# Reshaping a minibinder against a single-stranded DNA-binding protein

The target was a single-stranded DNA-binding protein from Gammaproteobacteria, a type of protein that coats exposed DNA during replication and repair. The binding site ran mostly across its β-strands, where exposed tryptophans sit among charged and polar side chains.

Target sequence: MASRGINKVILVGNLGQDPEVRYMPNSNAVTTLSIATSESWRDKQTGEMKEQTEWHRVVLFGKLAEVASEYLRKGSQVYIEGQLRTRKWQDQHGQDRYSTEVVVNVNGSMQMLGSRQHSGSPSSDRKA

Starting binder sequence: PHFETFEEYHAWGLRMMLGIWALEDLADELEENGLASEETVQAMYDRVAAMYDEYYAARDEWAAR

Computed backbone of the complex, before any changes:
Amino acid sequence: MASRGINKVILVGNLGQDPEVRYMPNSNAVTTLSIATSESWRDKQTGEMKEQTEWHRVVLFGKLAEVASEYLRKGSQVYIEGQLRTRKWQDQHGQDRYSTEVVVNVNGSMQMLGSRQHSGSPSSDRKA
Amino acid sequence: PHFETFEEYHAWGLRMMLGIWALEDLADELEENGLASEETVQAMYDRVAAMYDEYYAARDEWAAR
């Protein structure tokens, strides 16, 4: 059956820790990232800068899982295209609770942003 | 928890979410493979619920100043 609708998430953020890699019984890699996105604004009353972080669980499969595990590190900035996956469970009071993650598979994308850890002084990197 | 700086809040949030995800994964694995009783798995999910509540309460308090 043909799928309907669009399930797309786009994130640009930074890793909170090194990637966690697991291998399934079929030897396929699964890599999990913790990615921070943040908002900042100035408090209108105090004039102080405020910041708030959202942590996203991103799970990659296939070739992208391998690339992520090899090249990304804590603090790396990445661009992610994936899809939402939400599962429901119940707490001790019988209330529904939800856990949401972003899944990156064959239909998604991951791109590393920034080619250097630190630029330092300008003009020092001149090559062909 | 009380945070003096954004950096403290940011780092604490990561530790909380990593703990939550790890506990969720463990509970799921134990249940799927029949390695723990239904009561034990539920107790683990009850702990996850409490951690989520703490995380979001602290986040809301931080955002409210």
């Amino acid at each position: 059956m043909a799928s309907r609708g669009i399930n797309k998430v786009i994130l640009v953020g930074n890793l909170g820790q090194d990637p966690e890699v697991r291998y399934m019984p079929n030897s396929n890699a699964v890599t999990t990232l913790s990615i921070a996105t943040s908002e900042s604004w100035r408090d209108k009353q105090t004039g102080e800068m405020k910041e708030q972080t959202e942590w996203h669980r991103v799970v990659l499969f296939g070739k992208l899982a391998e690339v992520a595990s090899e090249y990304l590190r804590k603090g790396s900035q990445v661009y992610i295209e994936g899809q939402l996956r939400t599962r429901k469970w119940q707490d001790q009071h019988g209330q529904d609770r939800y856990s949401t993650e972003v899944v990156v598979n064959v239909n998604g994308s991951m791109q590393m942003l920034g080619s250097r850890q630190h630029s330092g002084s300008p003009s020092s990197d001149r090559k062909a | 928890p009380h945070f003096e700086t954004f950096e403290e809040y940011h780092a604490w949030g990561l530790r909380m979410m990593l703990g939550i995800w790890a506990l969720e994964d463990l509970a799921d694995e134990l249940e799927e493979n029949g390695l723990a009783s239904e009561e034990t798995v539920q107790a683990m999910y009850d702990r996850v619920a409490a951690m989520y509540d703490e995380y979001y309460a602290a986040r809301d308090e931080w955002a409210a100043r």

The binder had 65 residues and met the site with two helices. Helix 1 ran past the target's Thr53, Trp55 and Arg57, while helix 2 reached from the target's Trp89 to its Glu51. Each variant was built on the running best and compared with it. All structures and binding effects described here were predicted by computer, and none was measured in a laboratory.

## 1. p.Tyr52Trp

The swap p.Tyr52Trp came out far behind the starting design in the prediction. In helix 2, the binder's Tyr52 had rested against the target's Trp89 and hydrogen-bonded to its Ser99. With tryptophan there, the binder could not be placed reliably. The larger ring, which lacks tyrosine's hydroxyl, may have been a poor fit.

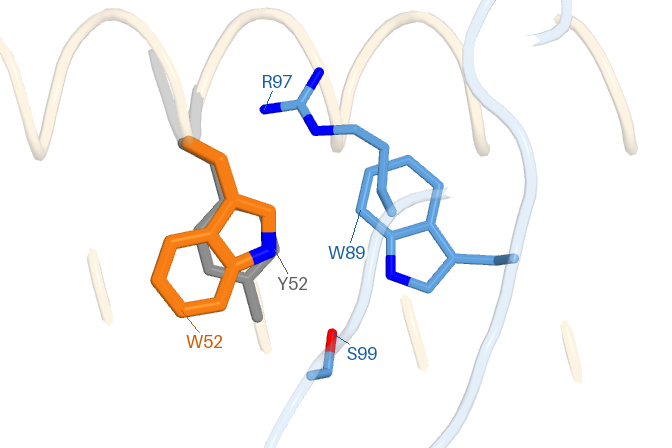
Position 52 in p.Tyr52Trp, with the old side chain in gray, the new one in orange and the target's Trp89, Arg97 and Ser99 in blue. Each close-up shows one of several predicted models, with close polar atoms joined by dashes; a bond that most other predictions lack is treated as absent in the text.

## 2. p.Gln42His and p.Arg65Asp

Together, p.Gln42His and p.Arg65Asp came out behind. The binder's Gln42 had hydrogen-bonded to the backbone of target Gln90, whereas histidine leaned on target Gln92. Binder Asp46 also lost its backbone bond to Gln92 and ended up near the like-charged target Asp91. At the binder's tip, Asp65 removed a positive charge from beside target Lys50 but made little contact, perhaps too little to offset those losses.

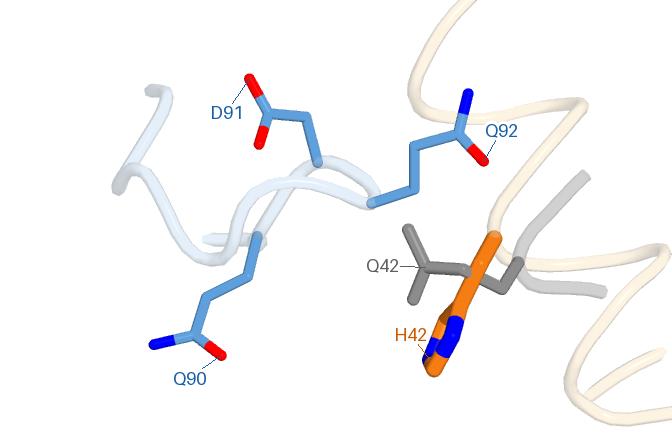
The p.Gln42His swap beside the target's Gln90, Asp91 and Gln92.

## 3. p.Leu18Met and p.Arg65Leu

The prediction put p.Leu18Met with p.Arg65Leu behind the starting design. In helix 1, methionine lay against the target's Gln17 as leucine had, while the binder's Leu65 only grazed target Trp41. Elsewhere, binder Phe6 lost touch with target Thr53, and binder Tyr52 lost its bond to target Ser99. Either swap could have caused those shifts.

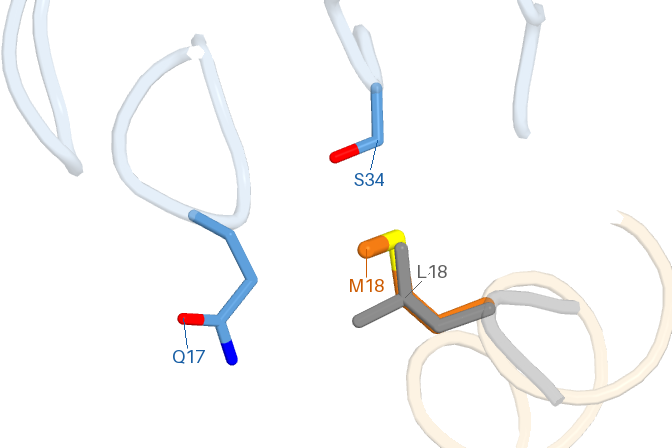
The p.Leu18Met swap with the target's Gln17 and Ser34.

## 4. p.Phe6Glu and p.Arg59Tyr

The variant carrying p.Phe6Glu and p.Arg59Tyr finished behind. The binder's Phe6 had covered the target's Glu51, Gln52 and Thr53, but glutamate touched only Glu51, bringing negative charges together. In helix 2, Tyr59 traded arginine's salt bridge with target Glu54 for a hydrogen bond and bonded to Gln52 through its backbone. The less favorable charge pairing may have outweighed the new bonds.

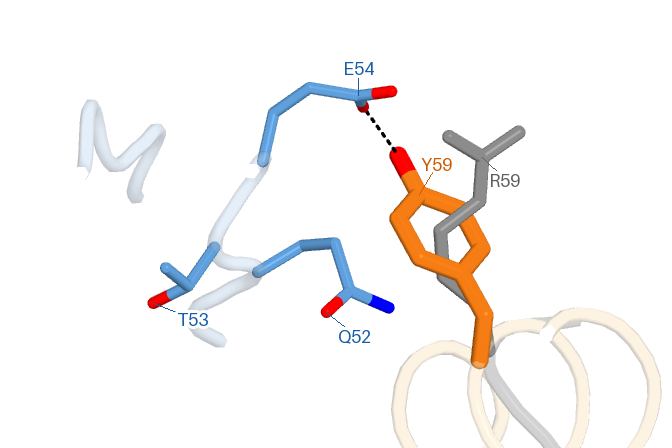
The p.Arg59Tyr swap alongside the target's Gln52, Thr53 and Glu54.

## 5. p.Tyr52Glu

On its own, p.Tyr52Glu came out behind. The binder's new glutamate still touched target Trp89 and formed a salt bridge with target Arg97, but the bond to target Ser99 was gone. Binder Glu24 also gained a salt bridge with target Arg57. These charge pairs apparently did not repay the loss of tyrosine, perhaps because charged groups are costly to pull out of water.

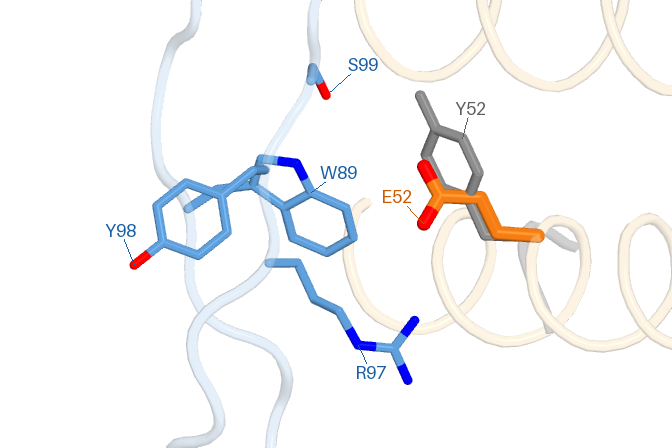
The p.Tyr52Glu swap among the target's Trp89, Arg97, Tyr98 and Ser99.

## 6. p.Ala63Arg

With p.Ala63Arg, the design came out ahead in the prediction and became the running best. Near the end of helix 2, alanine had hardly reached the target's Trp41 and Gln52. Arginine lay against both, hydrogen-bonded to Gln52 and formed a salt bridge with target Glu39. Its long stem and positive tip seemed well suited to an aromatic patch bordered by an acid.

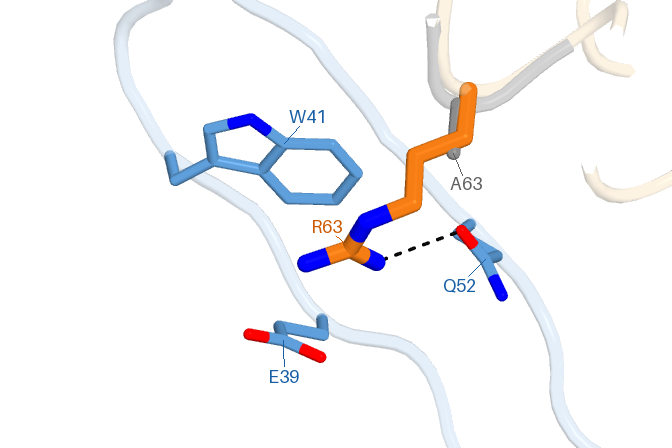
The p.Ala63Arg swap with the target's Glu39, Trp41 and Gln52.

## 7. p.Phe6Asn and p.Tyr52Glu

Combining p.Phe6Asn and p.Tyr52Glu left the design far behind the new running best. The swaps removed the binder's aromatic rings from both the target's Glu51–Thr53 stretch and its Trp89. No dependable binding arrangement emerged, so there were no new contacts to explain the drop.

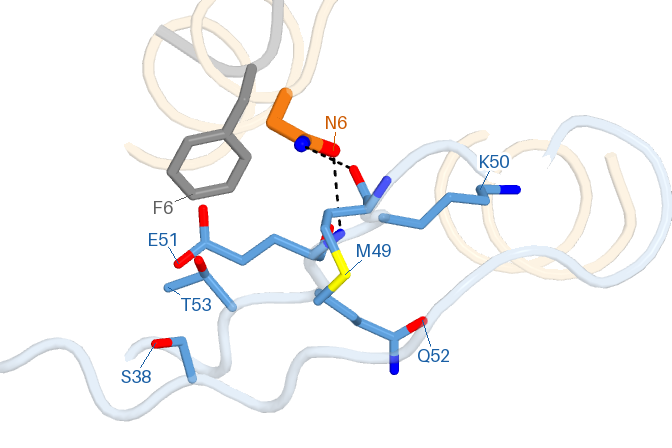
The p.Phe6Asn swap near the target's Ser38 and Met49 through Thr53.

## 8. p.His10Ala and p.Tyr52Glu

The pairing of p.His10Ala and p.Tyr52Glu landed far behind. In helix 1, His10 had hydrogen-bonded to target Thr53 and nestled against it and Trp55, while alanine offered only a bond from its backbone to Trp55. Binder Glu52 paired with target Arg97 but left Trp89, and binder Arg63 let go of target Gln52. Contact had thinned along both helices, which probably contributed.

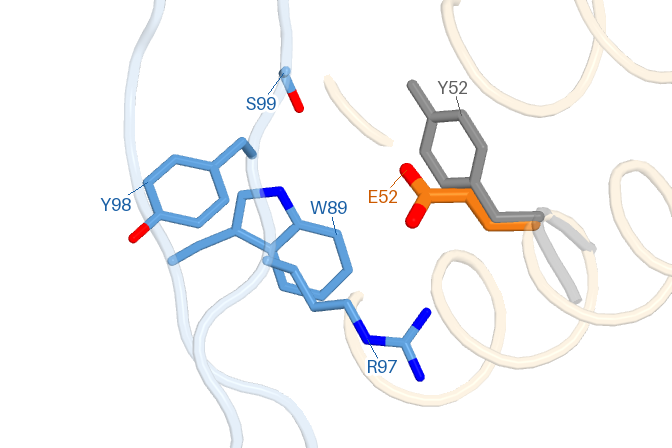
The p.Tyr52Glu swap shown with the target's Trp89, Arg97, Tyr98 and Ser99.

## 9. p.Tyr45Arg and p.Asp53Glu

The swaps p.Tyr45Arg and p.Asp53Glu came out far behind in the prediction. Both lay in helix 2, where Arg45 still rested on target Trp89 and Glu53 kept aspartate's salt bridge with target Arg97. Since the partners were unchanged, the contacts did not explain the result.

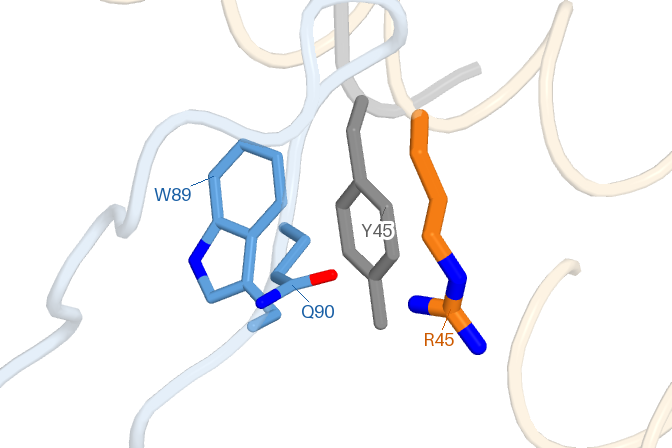
The p.Tyr45Arg swap next to the target's Trp89 and Gln90.

## 10. p.Asp53Trp and p.Trp62His

A variant with p.Asp53Trp and p.Trp62His fell far behind. The binder's Asp53 had paired with target Arg97, and its Trp62 had hydrogen-bonded to the backbone of target Glu51. The new complex could not be modelled with confidence. Removing the acid, shortening the hydrogen-bond donor or both may have unsettled helix 2.

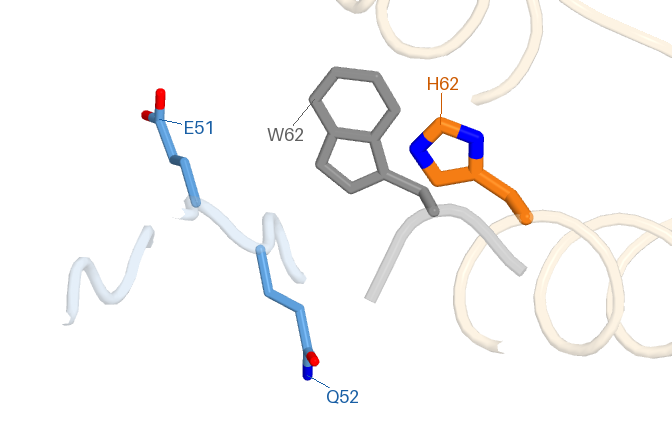
The p.Trp62His swap beside the target's Glu51 and Gln52.

## 11. p.Phe6Tyr, p.Tyr45Gln and p.Tyr55Phe

The prediction placed p.Phe6Tyr, p.Tyr45Gln and p.Tyr55Phe together far behind. The binder's Phe6 had covered target Glu51–Thr53, its Tyr45 had lain on target Trp89, and its Tyr55 had only brushed the target. No trustworthy placement was found. Losing the ring against Trp89 was a plausible cause, though it could not be separated from the other swaps.

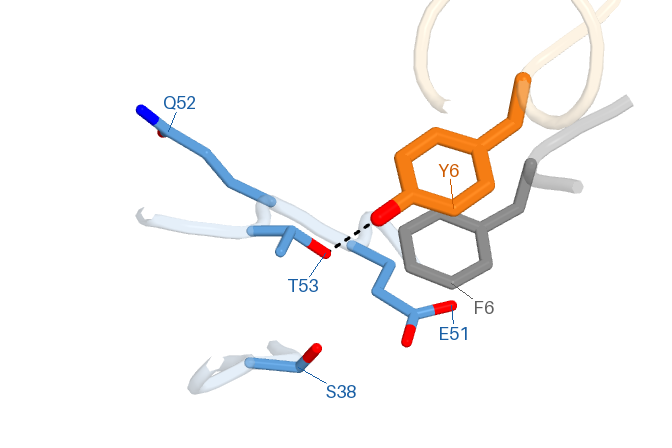
The p.Phe6Tyr swap with the target's Ser38, Glu51, Gln52 and Thr53.

## 12. p.Tyr52Glu

Tried alone with Arg63 now in the binder, p.Tyr52Glu came out behind. As before, glutamate stayed on target Trp89 and exchanged the Ser99 hydrogen bond for a salt bridge with Arg97. The binder's Tyr9 and Arg59 also slipped off target Gln52, suggesting that the swap was felt well along the interface.

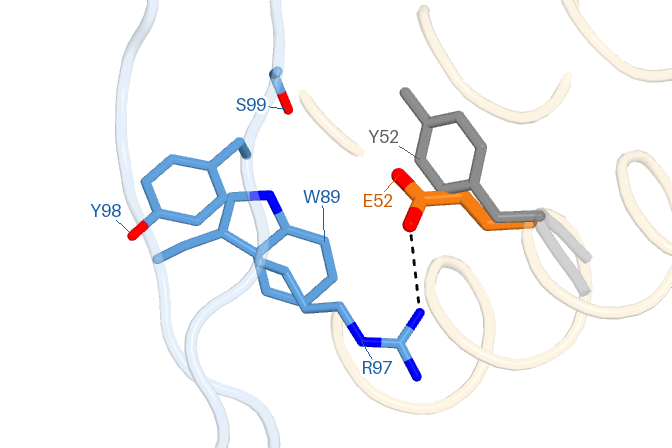
The p.Tyr52Glu swap against the target's Trp89, Arg97, Tyr98 and Ser99.

## 13. p.Phe6Asn

By itself, p.Phe6Asn ended up behind the running best. The binder's asparagine touched target Glu51 and hydrogen-bonded to its backbone, but did not reach Gln52 or Thr53 as phenylalanine had. Binder Trp62 added a bond from its backbone to target Lys50. In this setting, the polar gains seemingly fell short of the lost coverage.

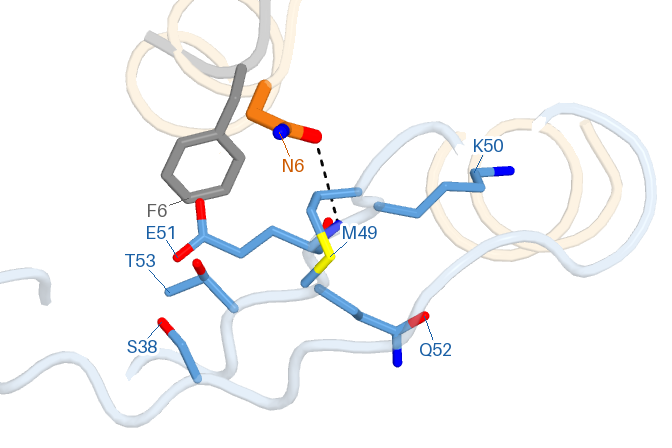
The p.Phe6Asn swap facing the target's Ser38 and Met49 through Thr53.

## 14. p.Phe6Asn, p.His10Ala and p.Tyr52Glu

The combination of p.Phe6Asn, p.His10Ala and p.Tyr52Glu came out ahead in the prediction, and all were carried forward. The binder's Asn6 now lay against target Glu51 and Gln52 and hydrogen-bonded to both the backbone and side chain of Thr53. Binder Ala10 touched Thr53 and bonded through its backbone to target Trp55, while binder Glu52 held target Trp89 and Arg97. Binder Met17 lost Trp55, and binder Arg59 lost target Gln52 and Glu54.

Every earlier variant containing a subset of these swaps had trailed. One interpretation is that shrinking the binder's His10 freed Thr53 for Asn6, letting the helices settle differently. The gain belonged to the combination, and no single swap could claim it.

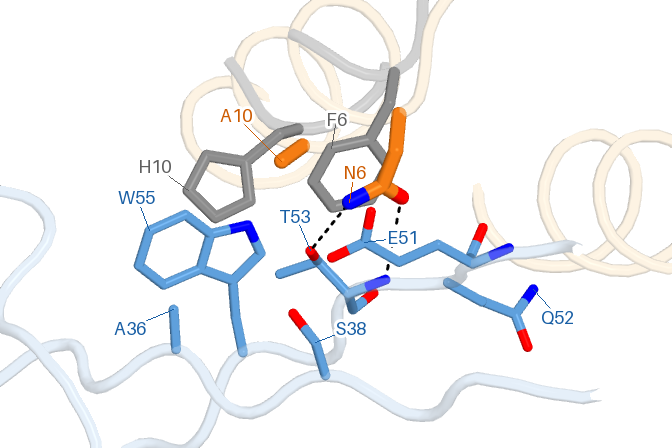
The p.Phe6Asn and p.His10Ala swaps with the target's Ala36, Ser38, Glu51, Gln52, Thr53 and Trp55.

## 15. p.Leu14Phe, p.Ala49Val and p.Ala64Ile

Adding p.Leu14Phe, p.Ala49Val and p.Ala64Ile put the design far behind. The binder's Phe14 kept leucine's contacts with target Gly16 and Trp55 and spread onto Gln17 and Ser34, while its Ile64 remained marginal. Binder Val49 touched target Arg97 but lost alanine's backbone bond to it and the contact with Trp89. Binder Asp46 also left target Gln92, so the extra bulk may have nudged helix 2 away.

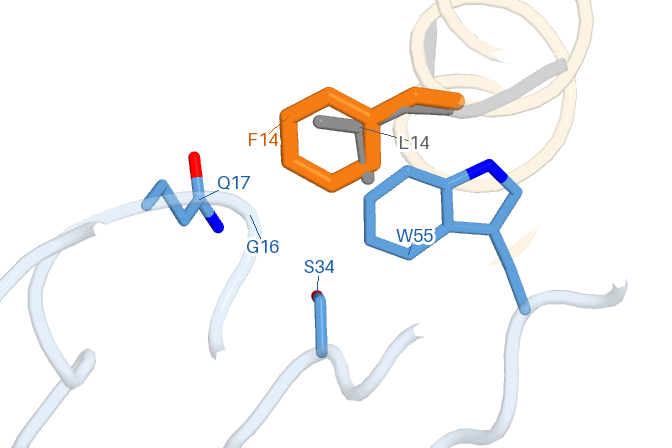
The p.Leu14Phe swap among the target's Gly16, Gln17, Ser34 and Trp55.

## 16. p.Gly19Ala and p.Glu24Leu

The helix 1 swaps p.Gly19Ala and p.Glu24Leu came out ahead, and both joined the running best. The binder's Glu24 had formed a salt bridge with target Arg87 and a hydrogen bond with Ser99. Leucine instead settled against Arg87 and Trp89, where an arginine stem and an indole ring offer nonpolar surface. Binder position 19 had no lasting target contact before or after, but alanine generally steadies a helix better than glycine. Either swap, or both, could have helped.

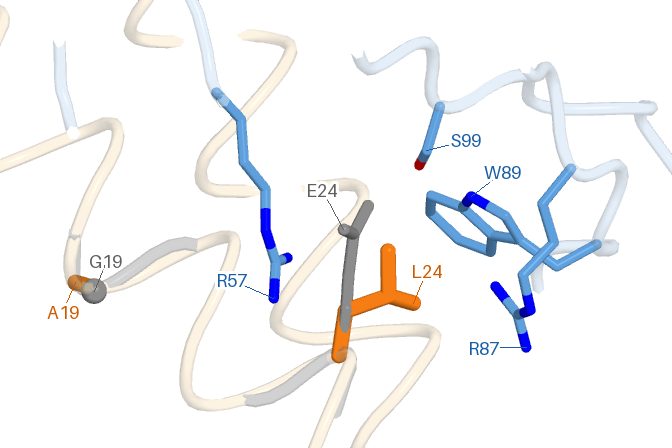
The p.Glu24Leu and p.Gly19Ala swaps with the target's Arg57, Arg87, Trp89 and Ser99.

## 17. p.Asp25Glu and p.Glu52His

In the prediction, p.Asp25Glu with p.Glu52His came out behind. The binder's Glu25 preserved the salt bridge with target Arg57. Its His52 stayed on target Trp89 but gave up the Arg97 salt bridge for a bond to the backbone of Tyr98. Binder Trp21 shifted from target His56 toward Ser99–Glu101, and binder Leu24 left target Arg87. The lost charge pair or this rearrangement may have been responsible.

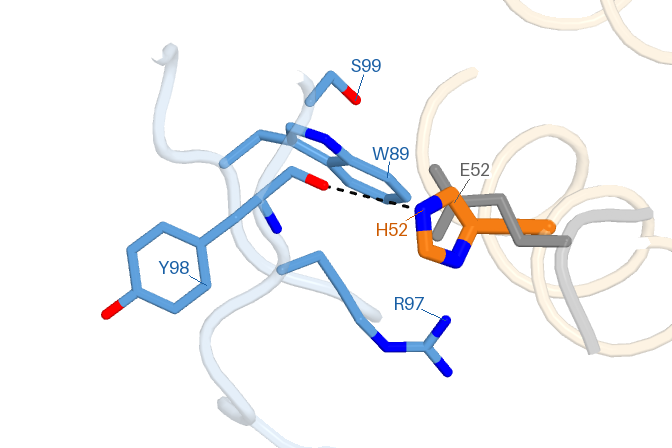
The p.Glu52His swap beside the target's Trp89, Arg97, Tyr98 and Ser99.

## 18. p.Gln42Phe, p.Ala49Val and p.Glu52Asp

The variant with p.Gln42Phe, p.Ala49Val and p.Glu52Asp finished far behind. The binder's Phe42 leaned on target Gln92 but could not reproduce glutamine's bond to the Gln90 backbone. Binder Val49 touched target Trp89, Asp91 and Arg97 without alanine's backbone bond to Arg97. Binder Asp52 lost Trp89 and scarcely reached Arg97, probably because it is shorter than glutamate. Each swap removed a polar link, so the blame could not be assigned.

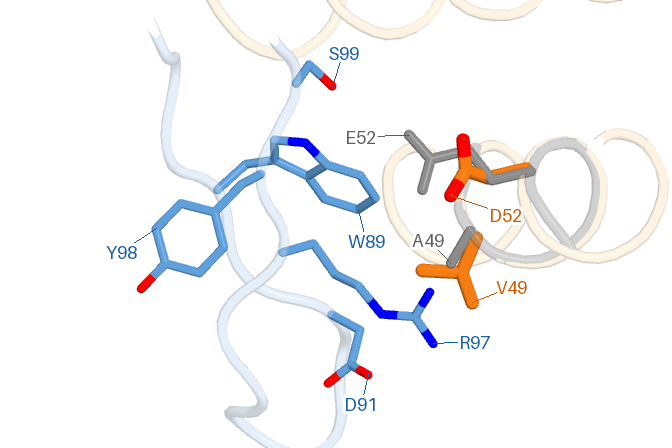
The p.Ala49Val and p.Glu52Asp swaps with the target's Trp89, Asp91, Arg97, Tyr98 and Ser99.

## 19. p.Asn6Glu

The swap p.Asn6Glu came out behind in the prediction. The binder's glutamate kept asparagine's contacts with target Glu51, Gln52 and Thr53, including the hydrogen bonds. However, binder Trp62 lost its hold on Glu51 and Gln52, and binder Arg63 lost its salt bridge with target Glu39. A longer, negative side chain near this acidic strand may have displaced the end of helix 2.

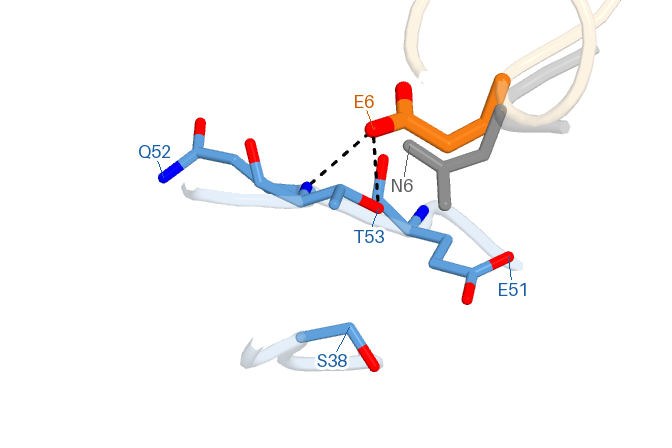
The p.Asn6Glu swap next to the target's Ser38, Glu51, Gln52 and Thr53.

## The overall best design

Variant 16 was the overall best, carrying p.Phe6Asn, p.His10Ala, p.Gly19Ala, p.Glu24Leu, p.Tyr52Glu and p.Ala63Arg. It came out far ahead of the starting design in the prediction, with a confidently modelled interface.

Final binder sequence: PHFETNEEYAAWGLRMMLAIWALLDLADELEENGLASEETVQAMYDRVAAMEDEYYAARDEWRAR

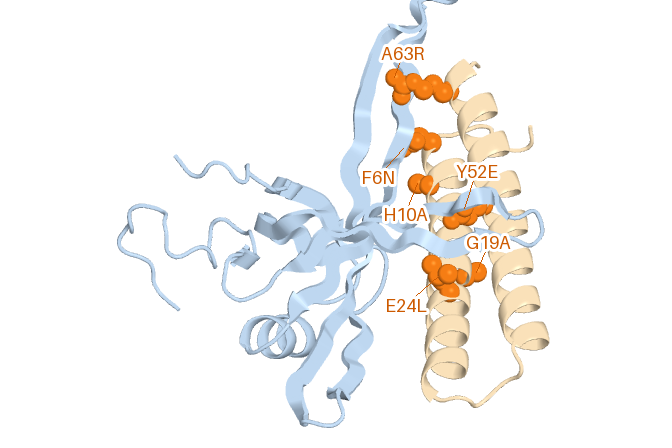
The whole final complex, with the target in pale blue, the binder in pale orange and the side chains that differ from the start as orange spheres.

## What the predictions favored

The target's Trp89 was a hub, surrounded by the binder's Leu24, Tyr45, Val48, Ala49 and Glu52. The predictions favored designs with an aromatic ring at binder position 45, a small residue at 49 and a nonpolar one at 24, the last tested only alongside Ala19. Acids met the target's arginines: binder Asp25 paired with Arg57, Asp28 with Arg87, and Glu52 and Asp53 with Arg97. Binder Gln42 and Asp46 bonded to the target backbone at Gln90 and Gln92.

Along the target's Glu51–Trp55 strand, the predictions favored a neutral amide at binder position 6 and a small residue at 10, but these succeeded only as a set with Glu52. The binder's Leu14, Leu18 and Trp21 supplied further packing, and its Trp62 bonded to the target's Glu51 backbone. Arginine at binder position 63, reaching target Glu39, Trp41 and Gln52, was the only swap shown to help alone.

The predictions argued against tryptophan at binder position 52 and an acid at 6. Variants with valine at 49, without glutamine at 42 or without tyrosine at 45 also trailed, although those swaps were never isolated.